# Side-chain swaps in a minibinder against a Fusobacterium HU family protein

The target is an HU family DNA-binding protein from Fusobacterium sp.

Target sequence: MTTKMDIVAFYSELHNIKDFIKTESKIDRFINTLETAFMTNEKIIFRNFGTFEIKETKARKIVDPKDSTNIINAKPKKYIKFKVSRLLEENLCLM

Starting minibinder: QSALFMSSDELLLAVVNSPPGAVFFAYHLIDDFNKDDPKLSKEEIEKEAIKFGKELYEFVKSQ

Co-folded model of the target and the binder:
Amino acid sequence: MTTKMDIVAFYSELHNIKDFIKTESKIDRFINTLETAFMTNEKIIFRNFGTFEIKETKARKIVDPKDSTNIINAKPKKYIKFKVSRLLEENLCLM
Amino acid sequence: QSALFMSSDELLLAVVNSPPGAVFFAYHLIDDFNKDDPKLSKEEIEKEAIKFGKELYEFVKSQ
């Protein structure tokens, strides 16, 4: 599982940045901005990039993968859906 | 209140766990660095964000 510090190291090493703390502080700034925005909205629009939206899976019953006779209640989970703008999607496709 | 609460790490991973999210993250990170020492135009930042965002996504998937 990837951690924040893995991403800090990945960016810093790729760009020859020796001050990992500086990279971490900028990544923390990104996270804090999103957290602050989500405190008041479940949907955040960034012009020309896309929309972040908090979504939740519904509680559901699933079969235990280790025992097909055992039914497990899967709890709701929150996740973030990013819906890309048409402009960004076109840039990804043209590459 | 919601039944689930996302940690800061969970929020970051949710963003970068898709190619568009990884590019979005990359754009804002590169733009933040560029503000310290402006050398890149907006167009250059966008190109670097697409490049790094794709690399980051592959790194995250490989873990």

All structures and binding changes here are computed predictions rather than measurements.

## p.Ser8Asp + p.Glu55Leu

This mutant is likely to bind about as well as the parent sequence, which for now is the starting design. Binder Ser8, in helix 1, hydrogen-bonds to target Glu35. Asp gives that up and sits near the target's negative Asp28 and Glu35, though it touches Ile31 and the neighboring binder Asp9 gains a hydrogen bond to the target backbone. In helix 3, Leu55 rests on target Phe10 just as Glu did. Gains and losses may cancel, and neither swap is kept.

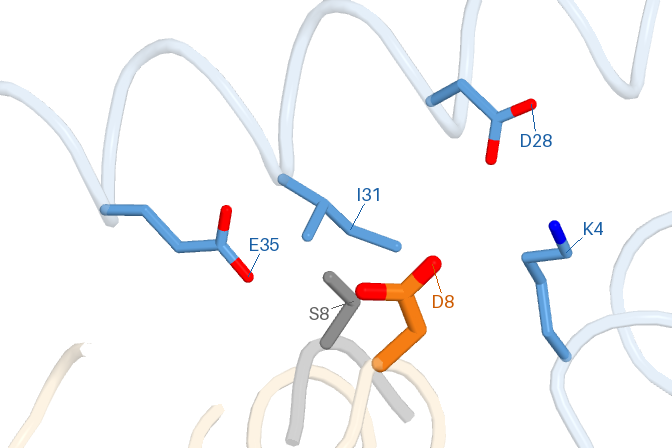
The p.Ser8Asp site with target Asp28, Ile31 and Glu35, showing the old side chain in gray, the new one in orange and target residues in blue. Each close-up shows one of several predicted models, with close polar atoms joined by dashes; only those that persist from model to model count as bonds in the text.

## p.Ser8Asp + p.Pro20Ala

The predicted verdict is unchanged binding. Asp8 makes the same trade as before, while Ala20 in helix 2 keeps proline's contacts with target Phe82 and Val84. The proline ring appears dispensable, but the parent sequence stays.

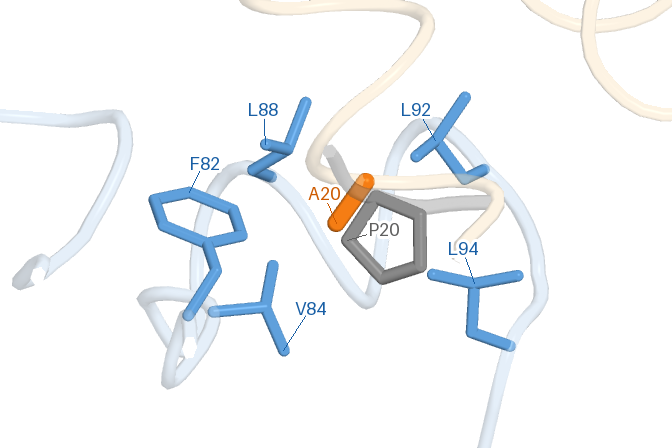
The p.Pro20Ala site with target Phe82, Val84, Leu88 and Leu92.

## p.His28Met + p.Leu29Trp

The modelled effect on target engagement is a large drop from the parent sequence. In helix 2, Met28 lies against target Phe30 as His did. Trp29 retains leucine's contacts with target Tyr11, Lys26 and Ile27 and adds Thr23, but binder Ile30 loses Tyr11. The bulky indole may crowd its neighbors, although losing histidine's polar ring could also matter. Both swaps are dropped.

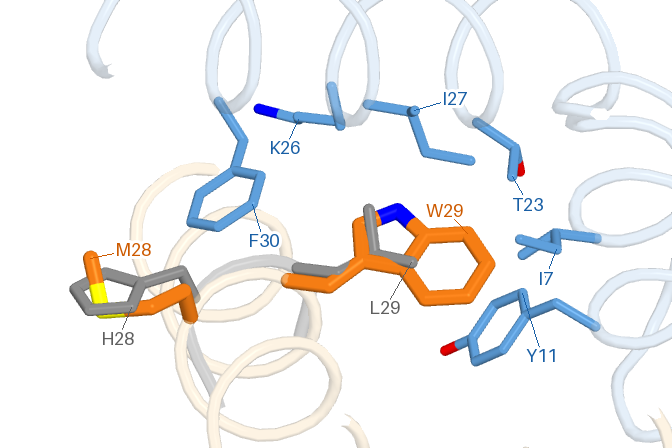
The p.Leu29Trp and p.His28Met sites with target Tyr11, Thr23, Lys26, Ile27 and Phe30.

## p.Val23Ile + p.Glu55Val

This binder comes out comparable to the parent sequence in predicted binding. Val23 in helix 2 only grazes target Leu88 and Leu92, whereas the longer Ile settles against Leu92. Val55 keeps the contact with target Phe10, suggesting again that this position does not need a charge. Neither swap goes forward.

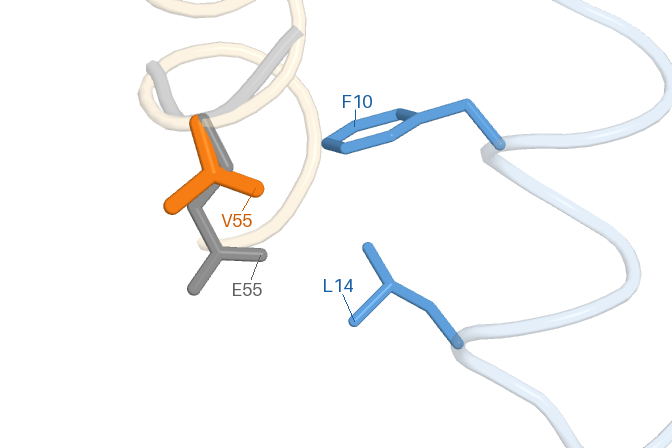
The p.Glu55Val site with target Phe10 and Leu14.

## p.Ile50Thr + p.Phe59Gln

These helix 3 swaps leave the binder neither more nor less potent at binding in the model. Thr50 still touches target Met95, and Gln59 keeps target Phe10 while losing phenylalanine's contact with Asp6. This stretch seems to tolerate polar side chains, and the parent sequence is retained.

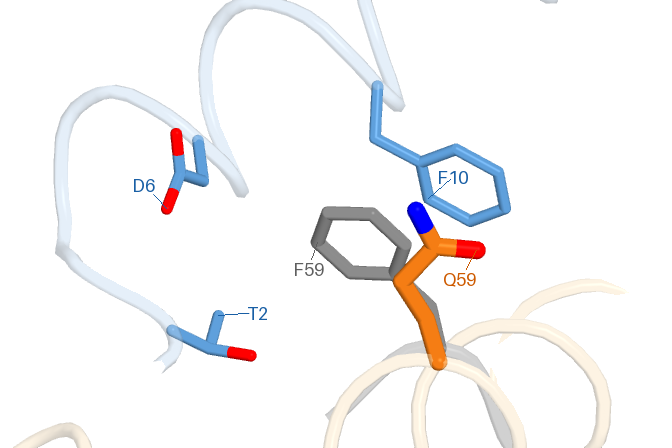
The p.Phe59Gln site with target Thr2, Asp6 and Phe10.

## p.Leu4Gln + p.Phe25Trp

The way I read the prediction, this pair is a large loss for binding. Binder position 4, in the N-terminal loop, goes from no steady contact to brushing target Lys78. Phe25 in helix 2 nestles against target Ile7, Ile27 and Phe30. Trp trades Ile7 for Ile31, and binder Val15 loses target Phe30. I suspect the larger ring fits this hydrophobic patch poorly, but the swaps are not separated. Neither is kept.

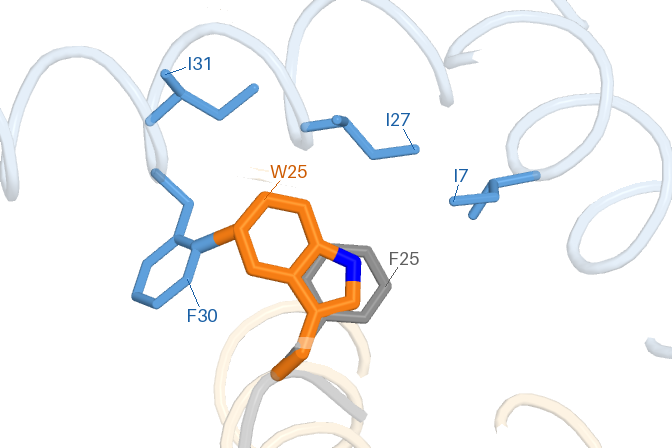
The p.Phe25Trp site with target Ile7, Ile27, Phe30 and Ile31.

## p.Val16Leu + p.His28Tyr

Expect this mutant to bind about as well as the parent sequence. Leu16 in helix 1 reaches target Ile7, which Val hardly meets. Tyr28 stays on target Phe30 and adds a hydrogen bond to its backbone, while binder Glu55 loses target Phe10. Another polar aromatic ring seems acceptable at 28, but the parent sequence stands.

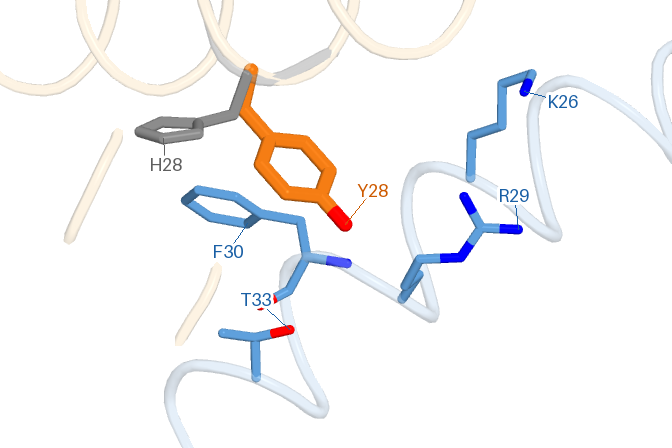
The p.His28Tyr site with target Lys26, Arg29, Phe30 and Thr33.

## p.Asp32Lys + p.Phe33Glu

The computed verdict is reduced binding. Asp32 in helix 2 forms salt bridges with target Lys26 and Arg29, and Lys replaces these with a positive charge beside Arg29. Glu33 hydrogen-bonds to target Tyr11 and pairs with Lys26, but gives up phenylalanine's broad packing against Tyr11, Ile17, Lys22, Thr23 and Lys26. Repulsion and lost packing are both plausible causes, and the pair is discarded.

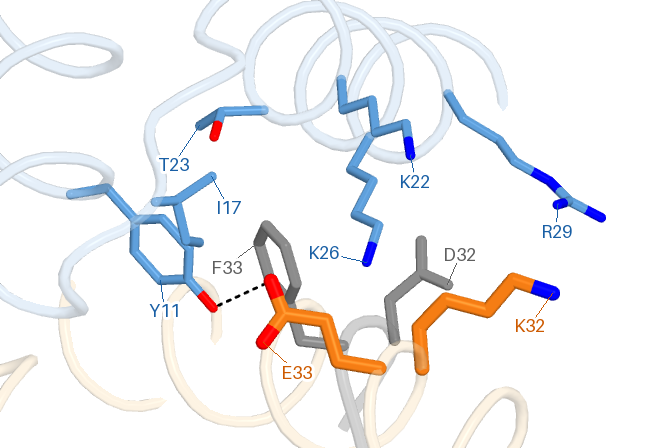
The p.Phe33Glu and p.Asp32Lys sites with target Tyr11, Ile17, Lys22, Thr23, Lys26 and Arg29.

## p.Pro20Gly + p.Phe24Leu

Predicted target engagement improves over the parent sequence. Gly20 only skims target Phe82 and Val84, where proline made firm contact. Leu24, also in helix 2, keeps target Phe46, Phe49 and Phe52 and exchanges Phe30 for Phe82. Trimming both side chains may let the helix seat better in this aromatic cluster, though neither swap can be credited alone. This mutant becomes the parent sequence.

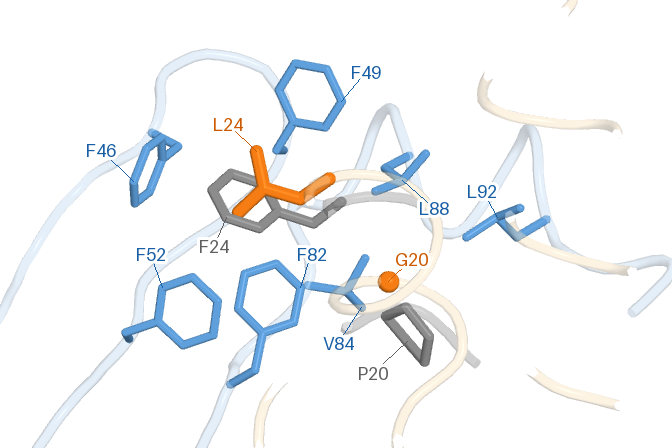
The p.Phe24Leu and p.Pro20Gly sites with target Phe46, Phe49, Phe52, Phe82 and Val84.

## p.Phe5Ala + p.Leu11Phe

This one is predicted to be a weaker binder than the parent sequence. In the current parent, loop residue Phe5 lies across target Ile54, Lys78, Tyr79 and Ile80, and Ala holds none of them steadily. Phe11 in helix 1 keeps target Ile31 and Glu35 and gains Phe38 and Ile80, but loses Leu34. The new ring apparently fails to make up for the missing one, and may itself fit less well. Both swaps are dropped.

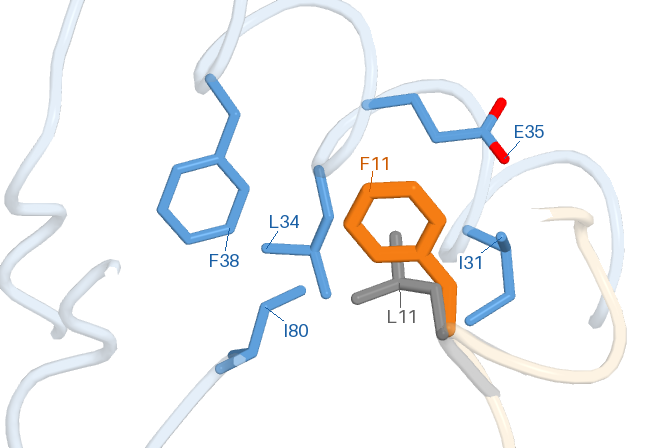
The p.Leu11Phe site with target Ile31, Leu34, Glu35, Phe38 and Ile80.

## p.Phe5Tyr + p.Leu24Val

These swaps render the binder less potent at binding in the model. Tyr5 adds only a hydroxyl, yet it too loses steady contact with the target patch around Ile54 and Ile80. Val24 touches the same target phenylalanines as Leu, though a shorter, beta-branched side chain may fill the space less well. Losing Phe5 is the common thread with the previous mutant. The parent sequence stays.

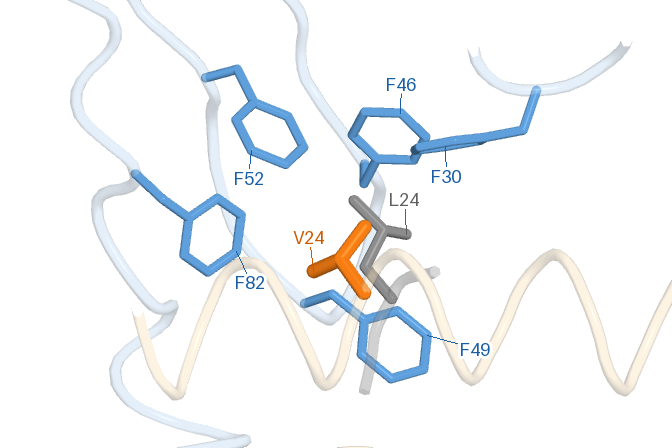
The p.Leu24Val site with target Phe46, Phe49, Phe52 and Phe82.

## p.Tyr27Phe + p.Asp36Glu

As I read the model, this helix 2 pair is a gain for binding. Phe27 keeps tyrosine's contact with target Phe49 without the hydroxyl. In the current parent, Asp36 pairs only with target Lys26, while Glu also lies against Lys22 and forms a salt bridge with it. The longer reach is a plausible explanation, though a less polar ring at 27 may contribute. Both swaps enter the parent sequence.

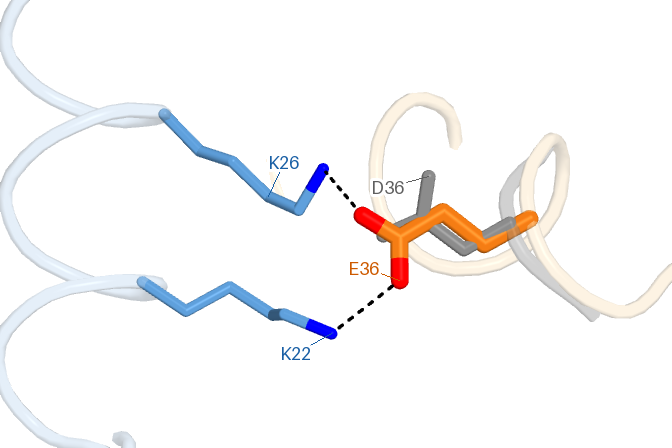
The p.Asp36Glu site with target Lys22 and Lys26.

## p.Glu10Gly + p.Asp32Glu

This mutant is likely to bind far less avidly than the parent sequence. Binder position 10 has no steady target contact either way, but glycine can destabilize a helix, and nearby Ser8 loses its backbone hydrogen bond to target Glu35. Glu32 keeps the salt bridge to target Arg29 and still touches Lys26, but no longer pairs with its charge. A looser helix 1, a misplaced carboxylate or both could be responsible. Neither swap is kept.

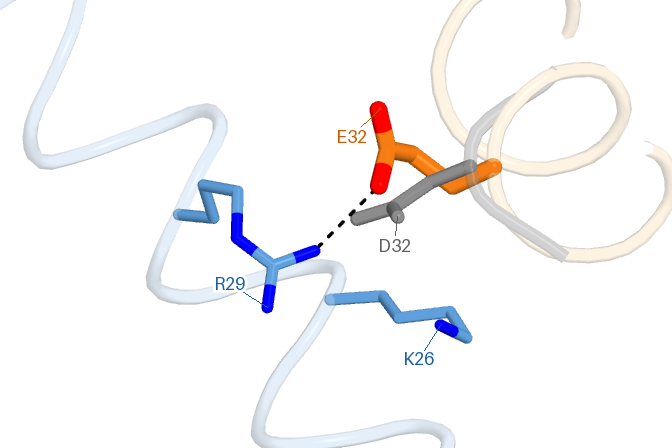
The p.Asp32Glu site with target Lys26 and Arg29.

## p.Leu12Trp + p.His28Leu

The predicted verdict is sharply reduced binding. Leu12 in helix 1 fits among target Lys4, Ile7, Ile27 and Ile31. Trp loses Ile27 and picks up Thr3, and binder Ser8 loses its hydrogen bond to target Glu35, which suggests that the bulk displaces the helix. Leu28 keeps target Phe30 but not Phe46, which His28 also touches in this parent. Either swap could be costly, and both are dropped.

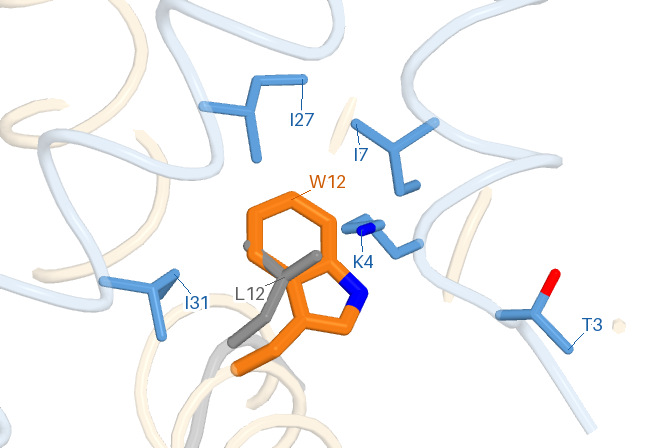
The p.Leu12Trp site with target Thr3, Lys4, Ile7, Ile27 and Ile31.

## p.Leu29Ile + p.Glu46Met

Modelled target engagement rises above that of the parent sequence. Ile29 keeps target Tyr11 and Ile27 while letting go of Lys26. In helix 3, Glu46 has no steady partner, whereas Met reaches target Phe49, and binder Leu24 picks up target Phe30 as well. Fuller hydrophobic cover of the aromatic cluster could explain the gain, but the swaps are only tested together. This is the new parent sequence.

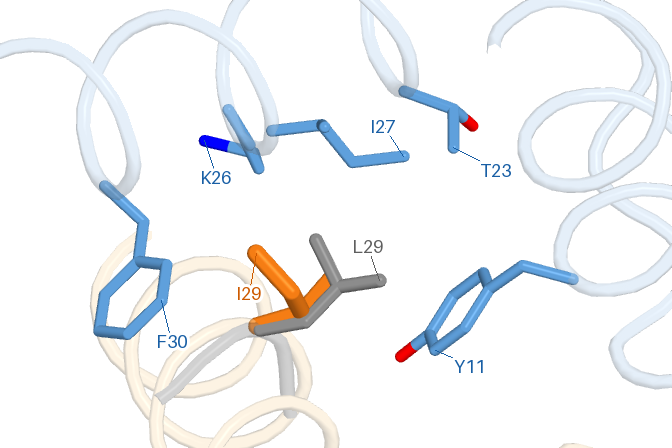
The p.Leu29Ile site with target Tyr11, Lys26, Ile27 and Phe30.

## p.Val15Ile + p.Leu24Met

The prediction makes this a weaker binder than the parent sequence. Ile15 in helix 1 adds target Leu34 to valine's contact with Phe52. Met24 holds target Phe30, Phe46, Phe49 and Phe52 but loses Phe82. Leucine's branched shape may suit the pocket better, or Ile15 may crowd it. Neither swap goes forward.

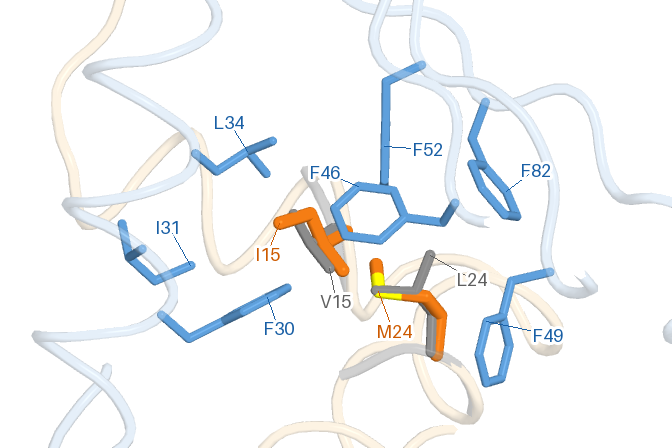
The p.Leu24Met and p.Val15Ile sites with target Phe30, Leu34, Phe46, Phe49, Phe52 and Phe82.

## p.Gly20Arg + p.Phe59Leu

These swaps render the binder much less potent at binding in the model. Arg20 presses against target Phe82, Val84 and Leu92, putting a long, charged side chain on a greasy surface that Gly only skims. Leu59 keeps target Phe10 and loses Asp6. Since Gln59 lost that same contact in a mutant with little predicted change, arginine is my main suspect. The parent sequence stays.

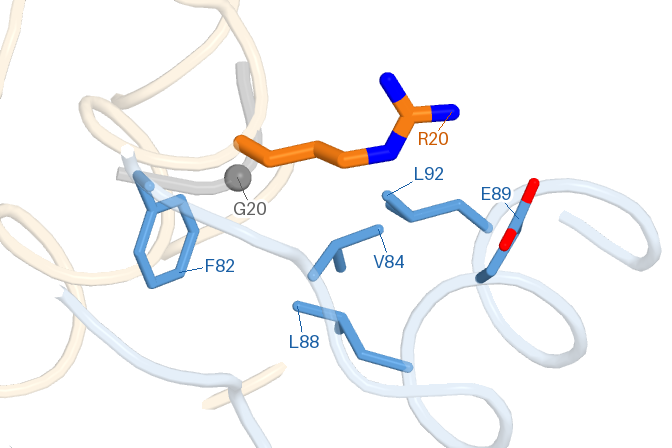
The p.Gly20Arg site with target Phe82, Val84, Leu88 and Leu92.

## p.Gly21Ala + p.Leu56Phe

I read this pair as a large predicted loss for binding. Ala21 in helix 2 meets target Phe52 and Phe82, where Gly barely reaches Phe82. Phe56 in helix 3 touches target Ile7 and Phe10 as Leu did, but farther along the binder, Phe59, Val60 and Gln63 lose target Asp6, Thr2 and Met1, respectively. The ring may lever the end of helix 3 away, and the added methyl at 21 may also lack room. Both swaps are dropped.

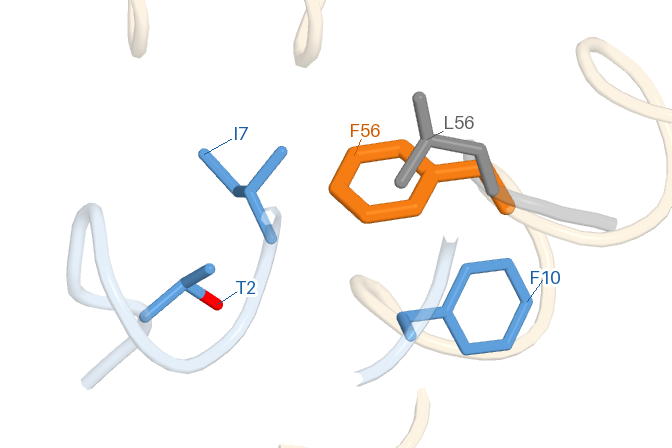
The p.Leu56Phe site with target Thr2, Ile7 and Phe10.

## The best design and what the target wants

The best design carries p.Pro20Gly + p.Phe24Leu + p.Tyr27Phe + p.Leu29Ile + p.Asp36Glu + p.Glu46Met. It is predicted to bind far better than the starting design, with a confidently modelled interface.

Final sequence: QSALFMSSDELLLAVVNSPGGAVLFAFHIIDDFNKEDPKLSKEEIMKEAIKFGKELYEFVKSQ

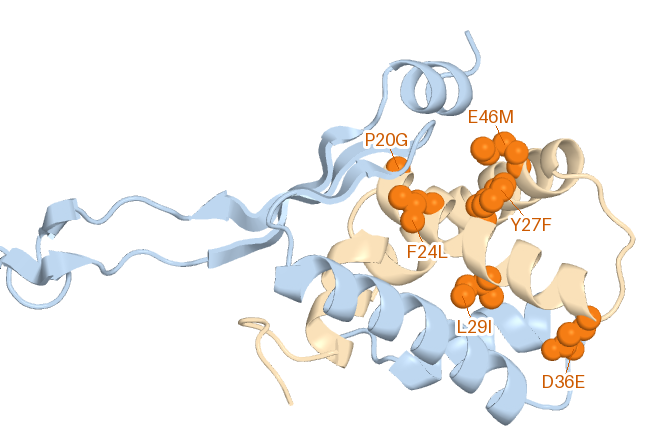
The whole final complex, with the target in pale blue, the binder in pale orange and side chains that differ from the start as orange spheres.

Because every mutant pairs two swaps, the preferences at single positions are inferences. The predictions favor closely fitted hydrophobic side chains over sheer bulk. On the target's aromatic cluster of Phe30, Phe46, Phe49, Phe52 and Phe82, they favor binder Leu24, Phe27 and Met46, with small residues at 20 and 21 and a polar ring, His or Tyr, at 28. Against the target's Ile7, Phe10, Tyr11 and Ile27, they favor binder Leu12, Phe25, Ile29 and Leu56. Binder Phe5 covers the target strands around Ile54 and Ile80, and Phe33 covers the patch around target Tyr11 and Ile17.

For the target's basic Lys22, Lys26 and Arg29, the predictions favor acids of matching reach, with Asp at binder position 32 and Glu at 36. Binder positions 8, 50, 55 and 59 look more forgiving.

The changes to avoid, judging by the mutants predicted to bind worse, are Trp at binder positions 12, 25 or 29, Phe at 56, Arg at 20, a positive charge at 32, Gly at 10 within helix 1, and replacement of Phe5 or Phe33.